# Editing an antibody Fv against a bacterial MerR family transcriptional regulator

The target, a bacterial MerR family transcriptional regulator: MPQQYYSVDQVAELLDLHVRTVRGYVRDGRLKATRIGKQYRIAREDLEAFTGRPAPSSSPSAGPERRQAEASVIVRIDAIGPEATMRLTNTVMAAIAHGQDGGERLRVETVYDEERAVLKVIILGGLDSTAELLKIVNALIEQPE

The starting Fv, with heavy (HC) and light (LC) chains each numbered sequentially: VH: EVQLVESGGGLVQPGKSLKLSCEASGFTFSKTGMHWVRQAPGRGLESVAYISYNGKSTKYADAVKGRFTVSRDNAKNLLFLQMNILKSEDTAMYYCARDDNAKEYWGQGTMVTVSS VL: DIQMTQSPSSLPASLGDRVTINCQASQDVYYVLNWYQQKPGKAPKLLIYYVRRLADGVPSRFSGSGSGRDSSFTISSLESEDIGSYYCQQGLRYLYTFGPGTKLEIK

Predicted starting complex, target first:
Amino acid sequence: MPQQYYSVDQVAELLDLHVRTVRGYVRDGRLKATRIGKQYRIAREDLEAFTGRPAPSSSPSAGPERRQAEASVIVRIDAIGPEATMRLTNTVMAAIAHGQDGGERLRVETVYDEERAVLKVIILGGLDSTAELLKIVNALIEQPE
Amino acid sequence: EVQLVESGGGLVQPGKSLKLSCEASGFTFSKTGMHWVRQAPGRGLESVAYISYNGKSTKYADAVKGRFTVSRDNAKNLLFLQMNILKSEDTAMYYCARDDNAKEYWGQGTMVTVSS
Amino acid sequence: DIQMTQSPSSLPASLGDRVTINCQASQDVYYVLNWYQQKPGKAPKLLIYYVRRLADGVPSRFSGSGSGRDSSFTISSLESEDIGSYYCQQGLRYLYTFGPGTKLEIK
């Protein structure tokens, strides 16, 4: 039976993020949540909207069924400073803007831990778009800070 | 308001040395990579040197490797280019540029002329 | 190094013309391609970054397009203040490299 509601801790585990980061998403309104008592509850559909996937209740289309694939990727980059992080983040966001003409969504979030010098890039969407973005990320990290 | 002010250019004989300075303001210099770019009279733009925000990484054009050294003083918001063993081919306007997410913001330049 | 070429090297045009300048990189630059304008006696000025984004204060008659190795820059209707030299630049890898430039002239 699929889980209908998630805690902040469960979302953090699913996305491989610190709980503080997921709380930040909730606070900023990027991740919808309902407060029940002392804890937030994240509906499955709201988590799926945050990850860039359509609601799971969609019916098959009237046409021939087509094979579809989606990717969920977390890229961890160690030993990256603030200059390289800002450059990578802004370049990735610009590349996404170029690719968003056809109605498919590619959701990208970045989380930078300055104290540890670790950047995480969260990429959610179609295989071709995700693969292209991974190539861009790799090209950007191959140069010095 | 972002400002980059180059200085230290002038007329110098071949084989001599010159040190260029660039004073930066209006942005967080210590988190910003910096470039030197030159333009010979009537010619196009050529990147000369890059230095990372903390000074730990540098890159140089082949034509200046071993002769030029880029450095920075983050406490004073200063960028430097030490140019040794100058050649007539080094005659150019030298621009200081800040790296703004893979694009450059430029100063007004300082002219270096290498001539007997 | 990523080598950049540019065509044409010189472009005479009349006021009101549509002007297009082409740029080619020796390898994929992954949208990290910029265009600079240099008016005579002035420092270069950023016009377009990441292929098609206009820098602040740049008129909408300027545009860019392209992908992979190939990019173009267009002025939809040439104005007298557009005279100068135009340079493409890759910003993917240090050192950044420029095209050789296109000199735009009124004929």
């Amino acid at each position: 039976m699929p889980q209908q509601y998630y805690s902040v801790d469960q979302v953090a585990e699913l996305l491989d993020l610190h709980v503080r980061t997921v709380r930040g998403y909730v606070r900023d309104g990027r991740l919808k949540a309902t407060r029940i008592g002392k804890q937030y509850r994240i509906a499955r559909e709201d988590l799926e909207a945050f990850t860039g996937r359509p609601a799971p209740s969609s019916s098959p289309s009237a046409g021939p069924e087509r094979r579809q694939a989606e990717a969920s990727v977390i890229v961890r980059i160690d030993a990256i400073g603030p200059e390289a992080t800002m450059r990578l983040t802004n370049t990735v966001m610009a590349a996404i803007a170029h690719g968003q003409d056809g109605g498919e969504r590619l959701r990208v979030e970045t989380v930078y831990d300055e104290e540890r010098a670790v950047l995480k890039v969260i990429i959610l969407g179609g295989l071709d778009s995700t693969a292209e973005l991974l190539k861009i990320v790799n090209a950007l990290i191959e140069q010095p800070e | 308001e972002v400002q980059l002010v180059e200085s230290g250019g002038g007329l110098v004989q071949p084989g001599k040395s010159l040190k260029l300075s660039c004073e930066a303001s209006g942005f967080t210099f210590s988190k910003t990579g910096m470039h030197w770019v030159r333009q010979a009279p009537g010619r196009g733009l050529e990147s000369v040197a890059y230095i990372s925000y903390n000074g730990k990484s540098t890159k140089y054009a082949d034509a200046v490797k071993g002769r030029f050294t880029v450095s920075r003083d983050n406490a004073k918001n200063l960028l430097f280019l030490q140019m040794n063993i100058l050649k007539s081919e080094d005659t150019a306007m030298y621009y200081c540029a800040r790296d703004d997410n893979a694009k450059e913001y430029w100063g007004q330049g300082t002219m270096v002329t290498v001539s007997s | 190094d990523i080598q950049m070429t540019q065509s044409p090297s010189s472009l005479p045009a009349s006021l009101g013309d549509r002007v297009t300048i082409n740029c080619q990189a020796s390898q994929d630059v992954y949208y990290v391609l910029n265009w600079y304008q240099q008016k005579p006696g002035k420092a270069p000025k950023l016009l377009i970054y990441y292929v098609r984004r206009l820098a602040d204060g740049v008129p909408s008659r300027f545009s860019g397009s392209g992908s992979g190795r190939d990019s173009s820059f267009t002025i939809s209707s040439l104005e007298s203040e557009d005279i100068g030299s135009y340079y493409c630049q890759q910003g993917l890898r240090y050192l950044y490299t420029f095209g050789p430039g296109t000199k735009l002239e009124i004929k």

All structures and outcomes here were predicted by a model, and none was measured in an experiment.

## LC Tyr30→Ile

LC Tyr30, in CDR-L1, lay against Lys135, Ile136 and Ala139 on a target helix. With isoleucine there, predicted binding was weaker. Only the Ile136 contact survived, suggesting that the smaller, branched side chain could not span the surface the ring had covered.

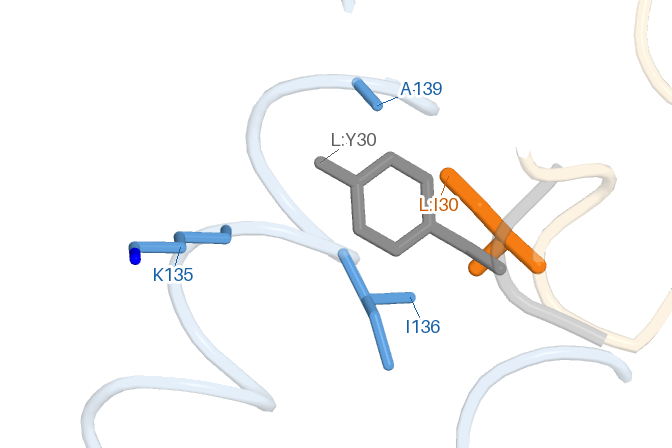
LC Tyr30→Ile, with the old side chain gray, the new one orange, and target Lys135, Ile136 and Ala139 blue. Here and below, any dashes link polar atoms that lie close in one sampled model; the text goes by what most predictions agree on, which may be fewer bonds.

## HC Lys31→Val

In CDR-H1, HC Lys31 only grazed target Glu83 and Glu114. Valine was predicted to be harmless but offered no advantage, so the starting design remained the parent. It still brushed Glu83, and the lysine had probably contributed little.

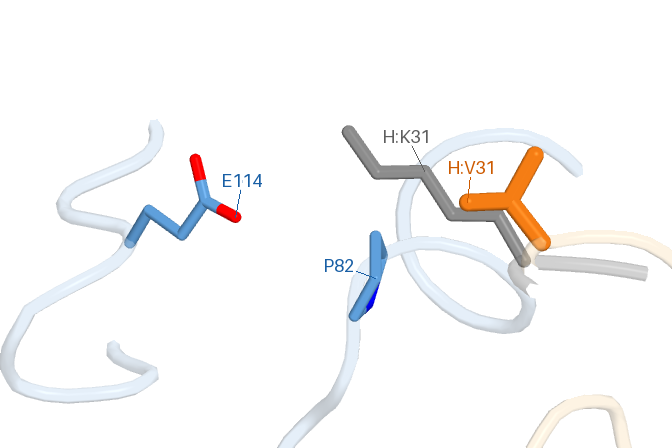
HC Lys31→Val beside target Pro82 and Glu114.

## LC Tyr30→Asn

This variant put a small amide in place of the ring covering target Lys135, Ile136 and Ala139. It was less likely to bind, by the model. The asparagine could not be placed reliably, but together with isoleucine it pointed to a need for broad packing here.

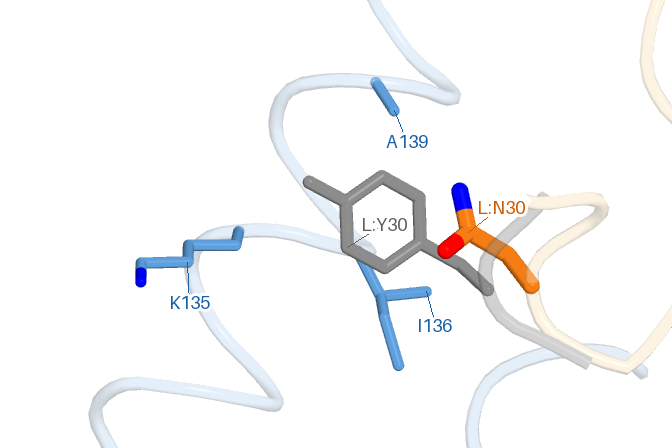
LC Tyr30→Asn with target Lys135, Ile136 and Ala139.

## LC Arg93→Ser

LC Arg93, in CDR-L3, rested against target Glu142 and formed a salt bridge with it. Serine made predicted binding stronger, and this variant became the parent.

The serine only skimmed target Arg87 and Gln143. Elsewhere, HC Ser57 and Lys59 gained hydrogen bonds to the backbone of target Glu145, while some contacts with target Met86, Arg87 and Gln143 disappeared. Removing the long arginine may have let the Fv settle differently, outweighing the lost salt bridge.

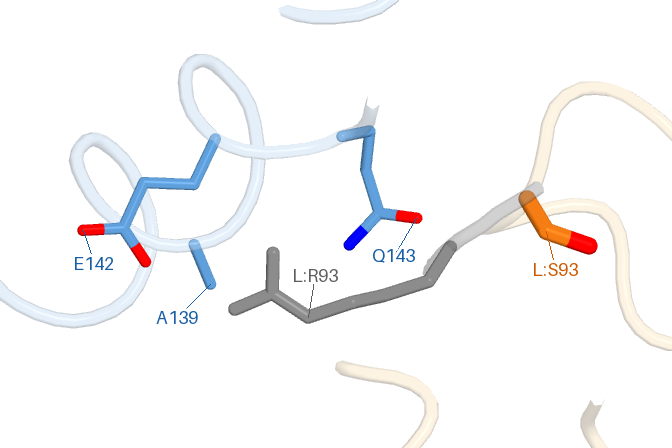
LC Arg93→Ser near target Ala139, Glu142 and Gln143.

## HC Tyr53→Glu

HC Tyr53, in CDR-H2, packed against target Pro82 and Glu83 and made a backbone hydrogen bond with the latter. The edit was predicted to be harmful. Glutamate lost those contacts and brought its negative charge close to Glu83, so both poorer packing and repulsion probably played a part.

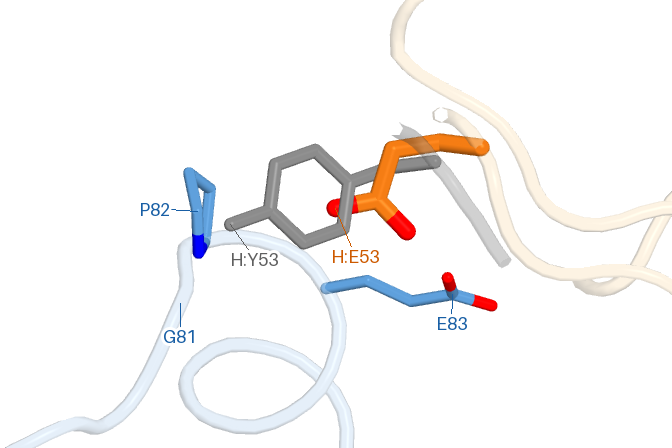
HC Tyr53→Glu with target Gly81, Pro82 and Glu83.

## HC Asp99→Pro

HC Asp99, in CDR-H3, had mixed surroundings: a salt bridge to target Arg87, but a like charge nearby in target Glu83. Predicted binding hardly changed with proline, and the parent stayed. Proline made no consistent target contact, so losing an attraction and a repulsion together may have roughly cancelled out.

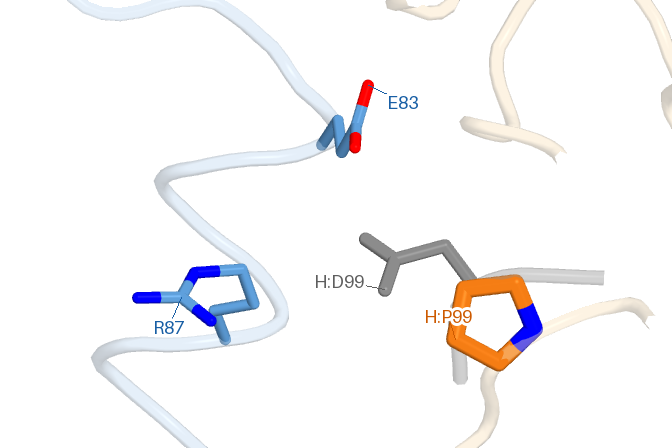
HC Asp99→Pro beside target Glu83 and Arg87.

## LC Leu92→Lys

In CDR-L3, LC Leu92 leaned on target Gln143 and hydrogen-bonded to target Arg87 through its backbone. The lysine variant was about as likely to bind, by the model, and was not kept. Its backbone held Arg87 and also bonded to Gln143. Main-chain bonds can survive a change of side chain, which likely explained the tolerance.

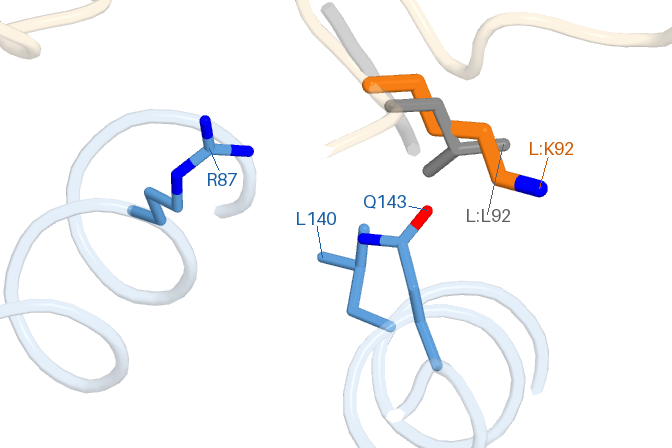
LC Leu92→Lys with target Arg87, Leu140 and Gln143.

## LC Arg52→Ser

LC Arg52, in CDR-L2, hydrogen-bonded to the backbone of target Ala97 and lay against the adjacent His98. Shortening it to serine was predicted to be harmless, and the parent was retained. Only a faint touch on His98 remained, implying that the arginine's hold on this target loop was dispensable.

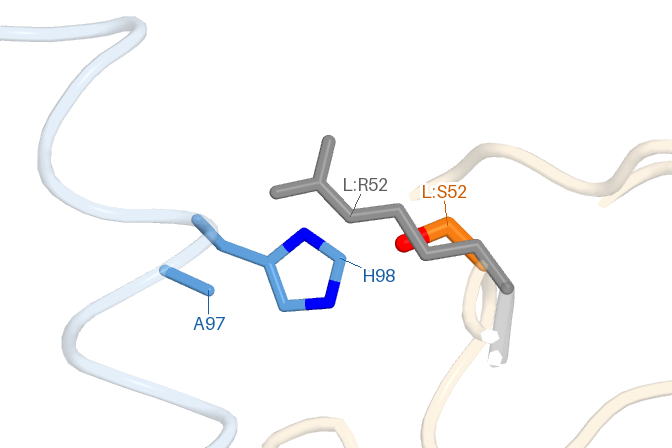
LC Arg52→Ser near target Ala97 and His98.

## HC Asp99→Phe

The aspartate near target Glu83 and Arg87 was next replaced with an aromatic ring. Predicted binding was stronger, and the edit joined LC Ser93 in the parent.

Phenylalanine itself had no consistent target contact. However, HC Asp100 gained a backbone hydrogen bond to target Asn90, HC Asn101 bonded to target Thr91, and LC Tyr49 met target Ala94, although LC Tyr31 and HC Lys59 lost some packing. Proline had also removed the charge, without benefit, so the ring's bulk may have helped by reshaping CDR-H3.

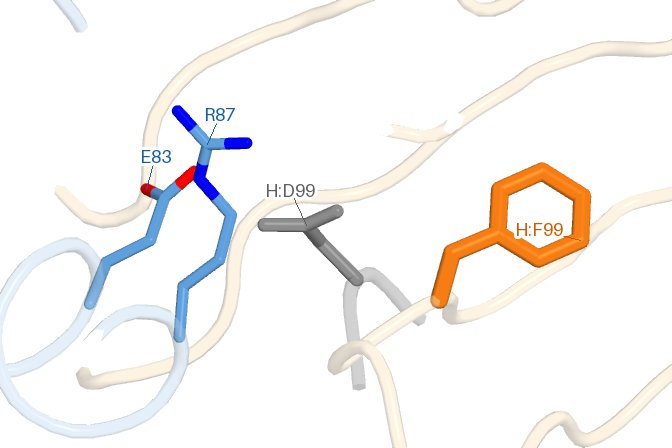
HC Asp99→Phe with target Glu83 and Arg87.

## LC Val32→Asn

LC Val32, in CDR-L1, made only glancing contact with target Thr91. With asparagine, the design was far less likely to bind, by the model. The amide gained a hydrogen bond to Thr91, but across the interface HC Tyr50 lost its hold on target Glu83, and HC Tyr53 came off target Pro82. Accommodating a polar group here may have shifted the whole Fv.

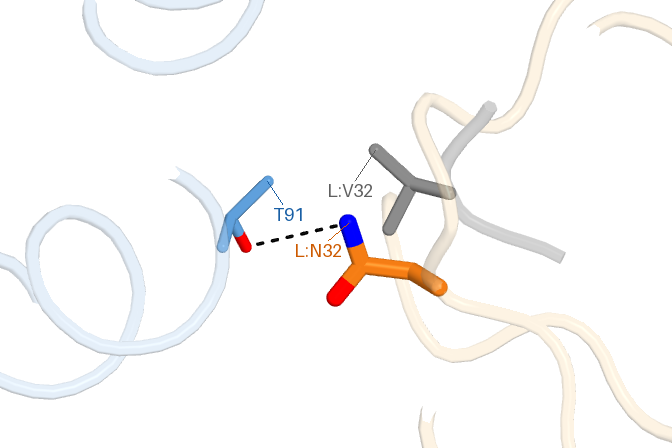
LC Val32→Asn beside target Thr91.

## HC Asp100→Arg

This edit reversed the charge of a CDR-H3 residue whose backbone bonded to target Asn90. Predicted binding became much weaker. Arginine packed against target Met86 instead, while HC Tyr50 and Tyr53 both lost contacts with target Glu83. Its length or its charge may have displaced the heavy chain, but this variant could not separate the two.

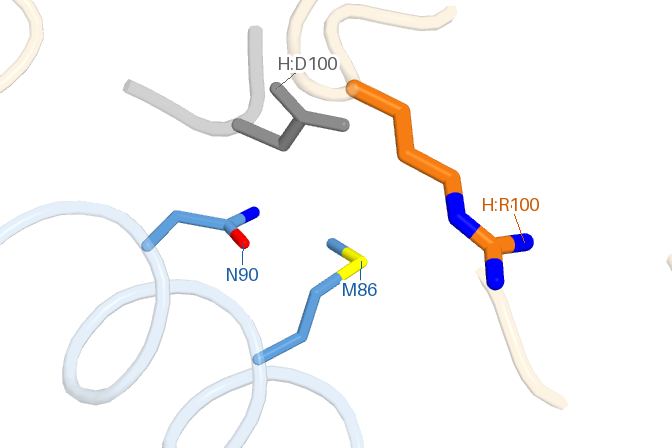
HC Asp100→Arg with target Met86 and Asn90.

## LC Tyr96→Thr

LC Tyr96, in CDR-L3, formed a hydrogen bond with target Arg87 in the current parent. Threonine was predicted to be helpful and was carried forward. It had no stable contact with the target, while HC Lys59 regained its packing against target Glu145. A smaller residue may have eased crowding, though the contacts alone did not explain the gain.

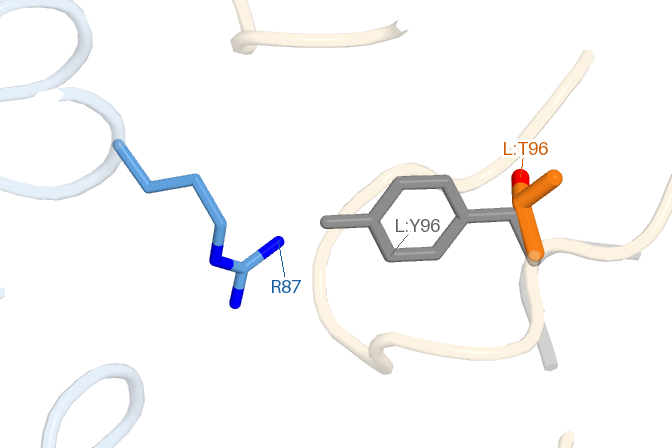
LC Tyr96→Thr near target Arg87.

## LC Tyr94→Phe

The ring of LC Tyr94, in CDR-L3, nestled among target Glu83, Arg87, Gln143, Pro144 and Glu145. Removing its hydroxyl left predicted binding essentially unchanged, and the parent kept tyrosine. Phenylalanine preserved all those contacts, so the ring appeared to do the work.

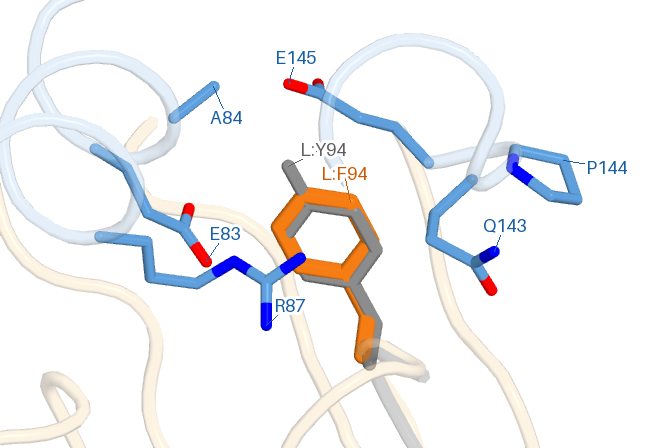
LC Tyr94→Phe among target Glu83, Ala84, Arg87, Gln143, Pro144 and Glu145.

## LC Arg53→His

LC Arg53, in CDR-L2, hydrogen-bonded to the target backbone at Ala94 and Ala97 and rested on the latter. Histidine was predicted to be harmless, without improving on the parent, and was not adopted. It kept the Ala94 bond and packed against both alanines, perhaps compensating for the bond it lost.

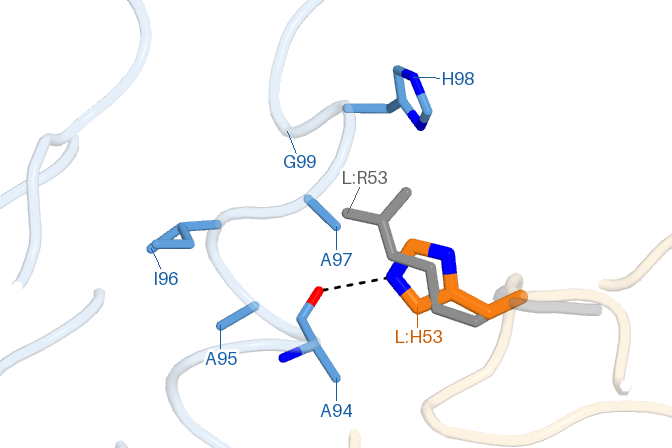
LC Arg53→His along target Ala94 through Gly99.

## LC Arg93→Ser/HC Asp99→Phe/LC Tyr96→Thr

The best design combined these three edits. Its predicted binding was far stronger than that of the starting Fv, and its interface was modelled with confidence.

Its sequence: VH: EVQLVESGGGLVQPGKSLKLSCEASGFTFSKTGMHWVRQAPGRGLESVAYISYNGKSTKYADAVKGRFTVSRDNAKNLLFLQMNILKSEDTAMYYCARFDNAKEYWGQGTMVTVSS VL: DIQMTQSPSSLPASLGDRVTINCQASQDVYYVLNWYQQKPGKAPKLLIYYVRRLADGVPSRFSGSGSGRDSSFTISSLESEDIGSYYCQQGLSYLTTFGPGTKLEIK

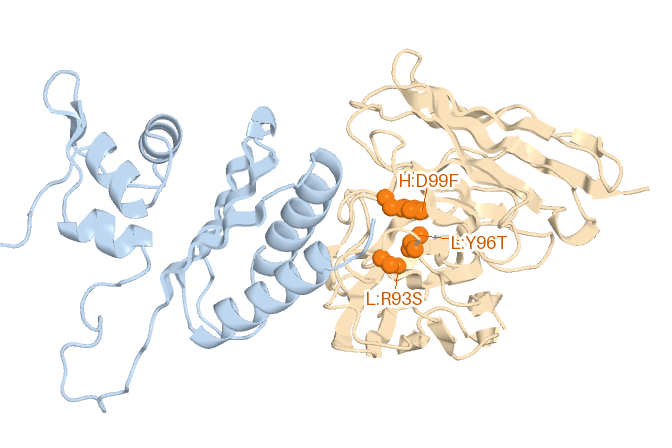
The final complex, with the target pale blue, the binder pale orange and side chains differing from the start as orange spheres.

## What this target wants from a binder

The predictions favored aromatic rings at LC 30, across the target helix bearing Lys135, Ile136 and Ala139, and at HC 53, against target Pro82 and Glu83. At LC 94, either tyrosine or phenylalanine bridged target Arg87 and the C-terminal tail. Hydrogen bonds completed the modelled interface: HC Tyr50 to target Glu83, HC Asp100 and Asn101 to target Asn90 and Thr91, HC Ser57 and Lys59 to target Glu145, and the backbone of LC 91 and 92 to target Arg87.

The model also preferred small polar residues at LC 93 and 96 and phenylalanine at HC 99. Each of these edits gave up a direct polar contact, suggesting that overall fit mattered more than any one of those bonds. HC 31 and LC 52, 53 and 92 tolerated the replacements tried.

The predictions argued against shrinking LC Tyr30, placing an acid at HC 53 and, most strongly, introducing asparagine at LC 32 or arginine at HC 100. Both of those last edits made a new local contact while the heavy chain's hold around target Glu83 loosened.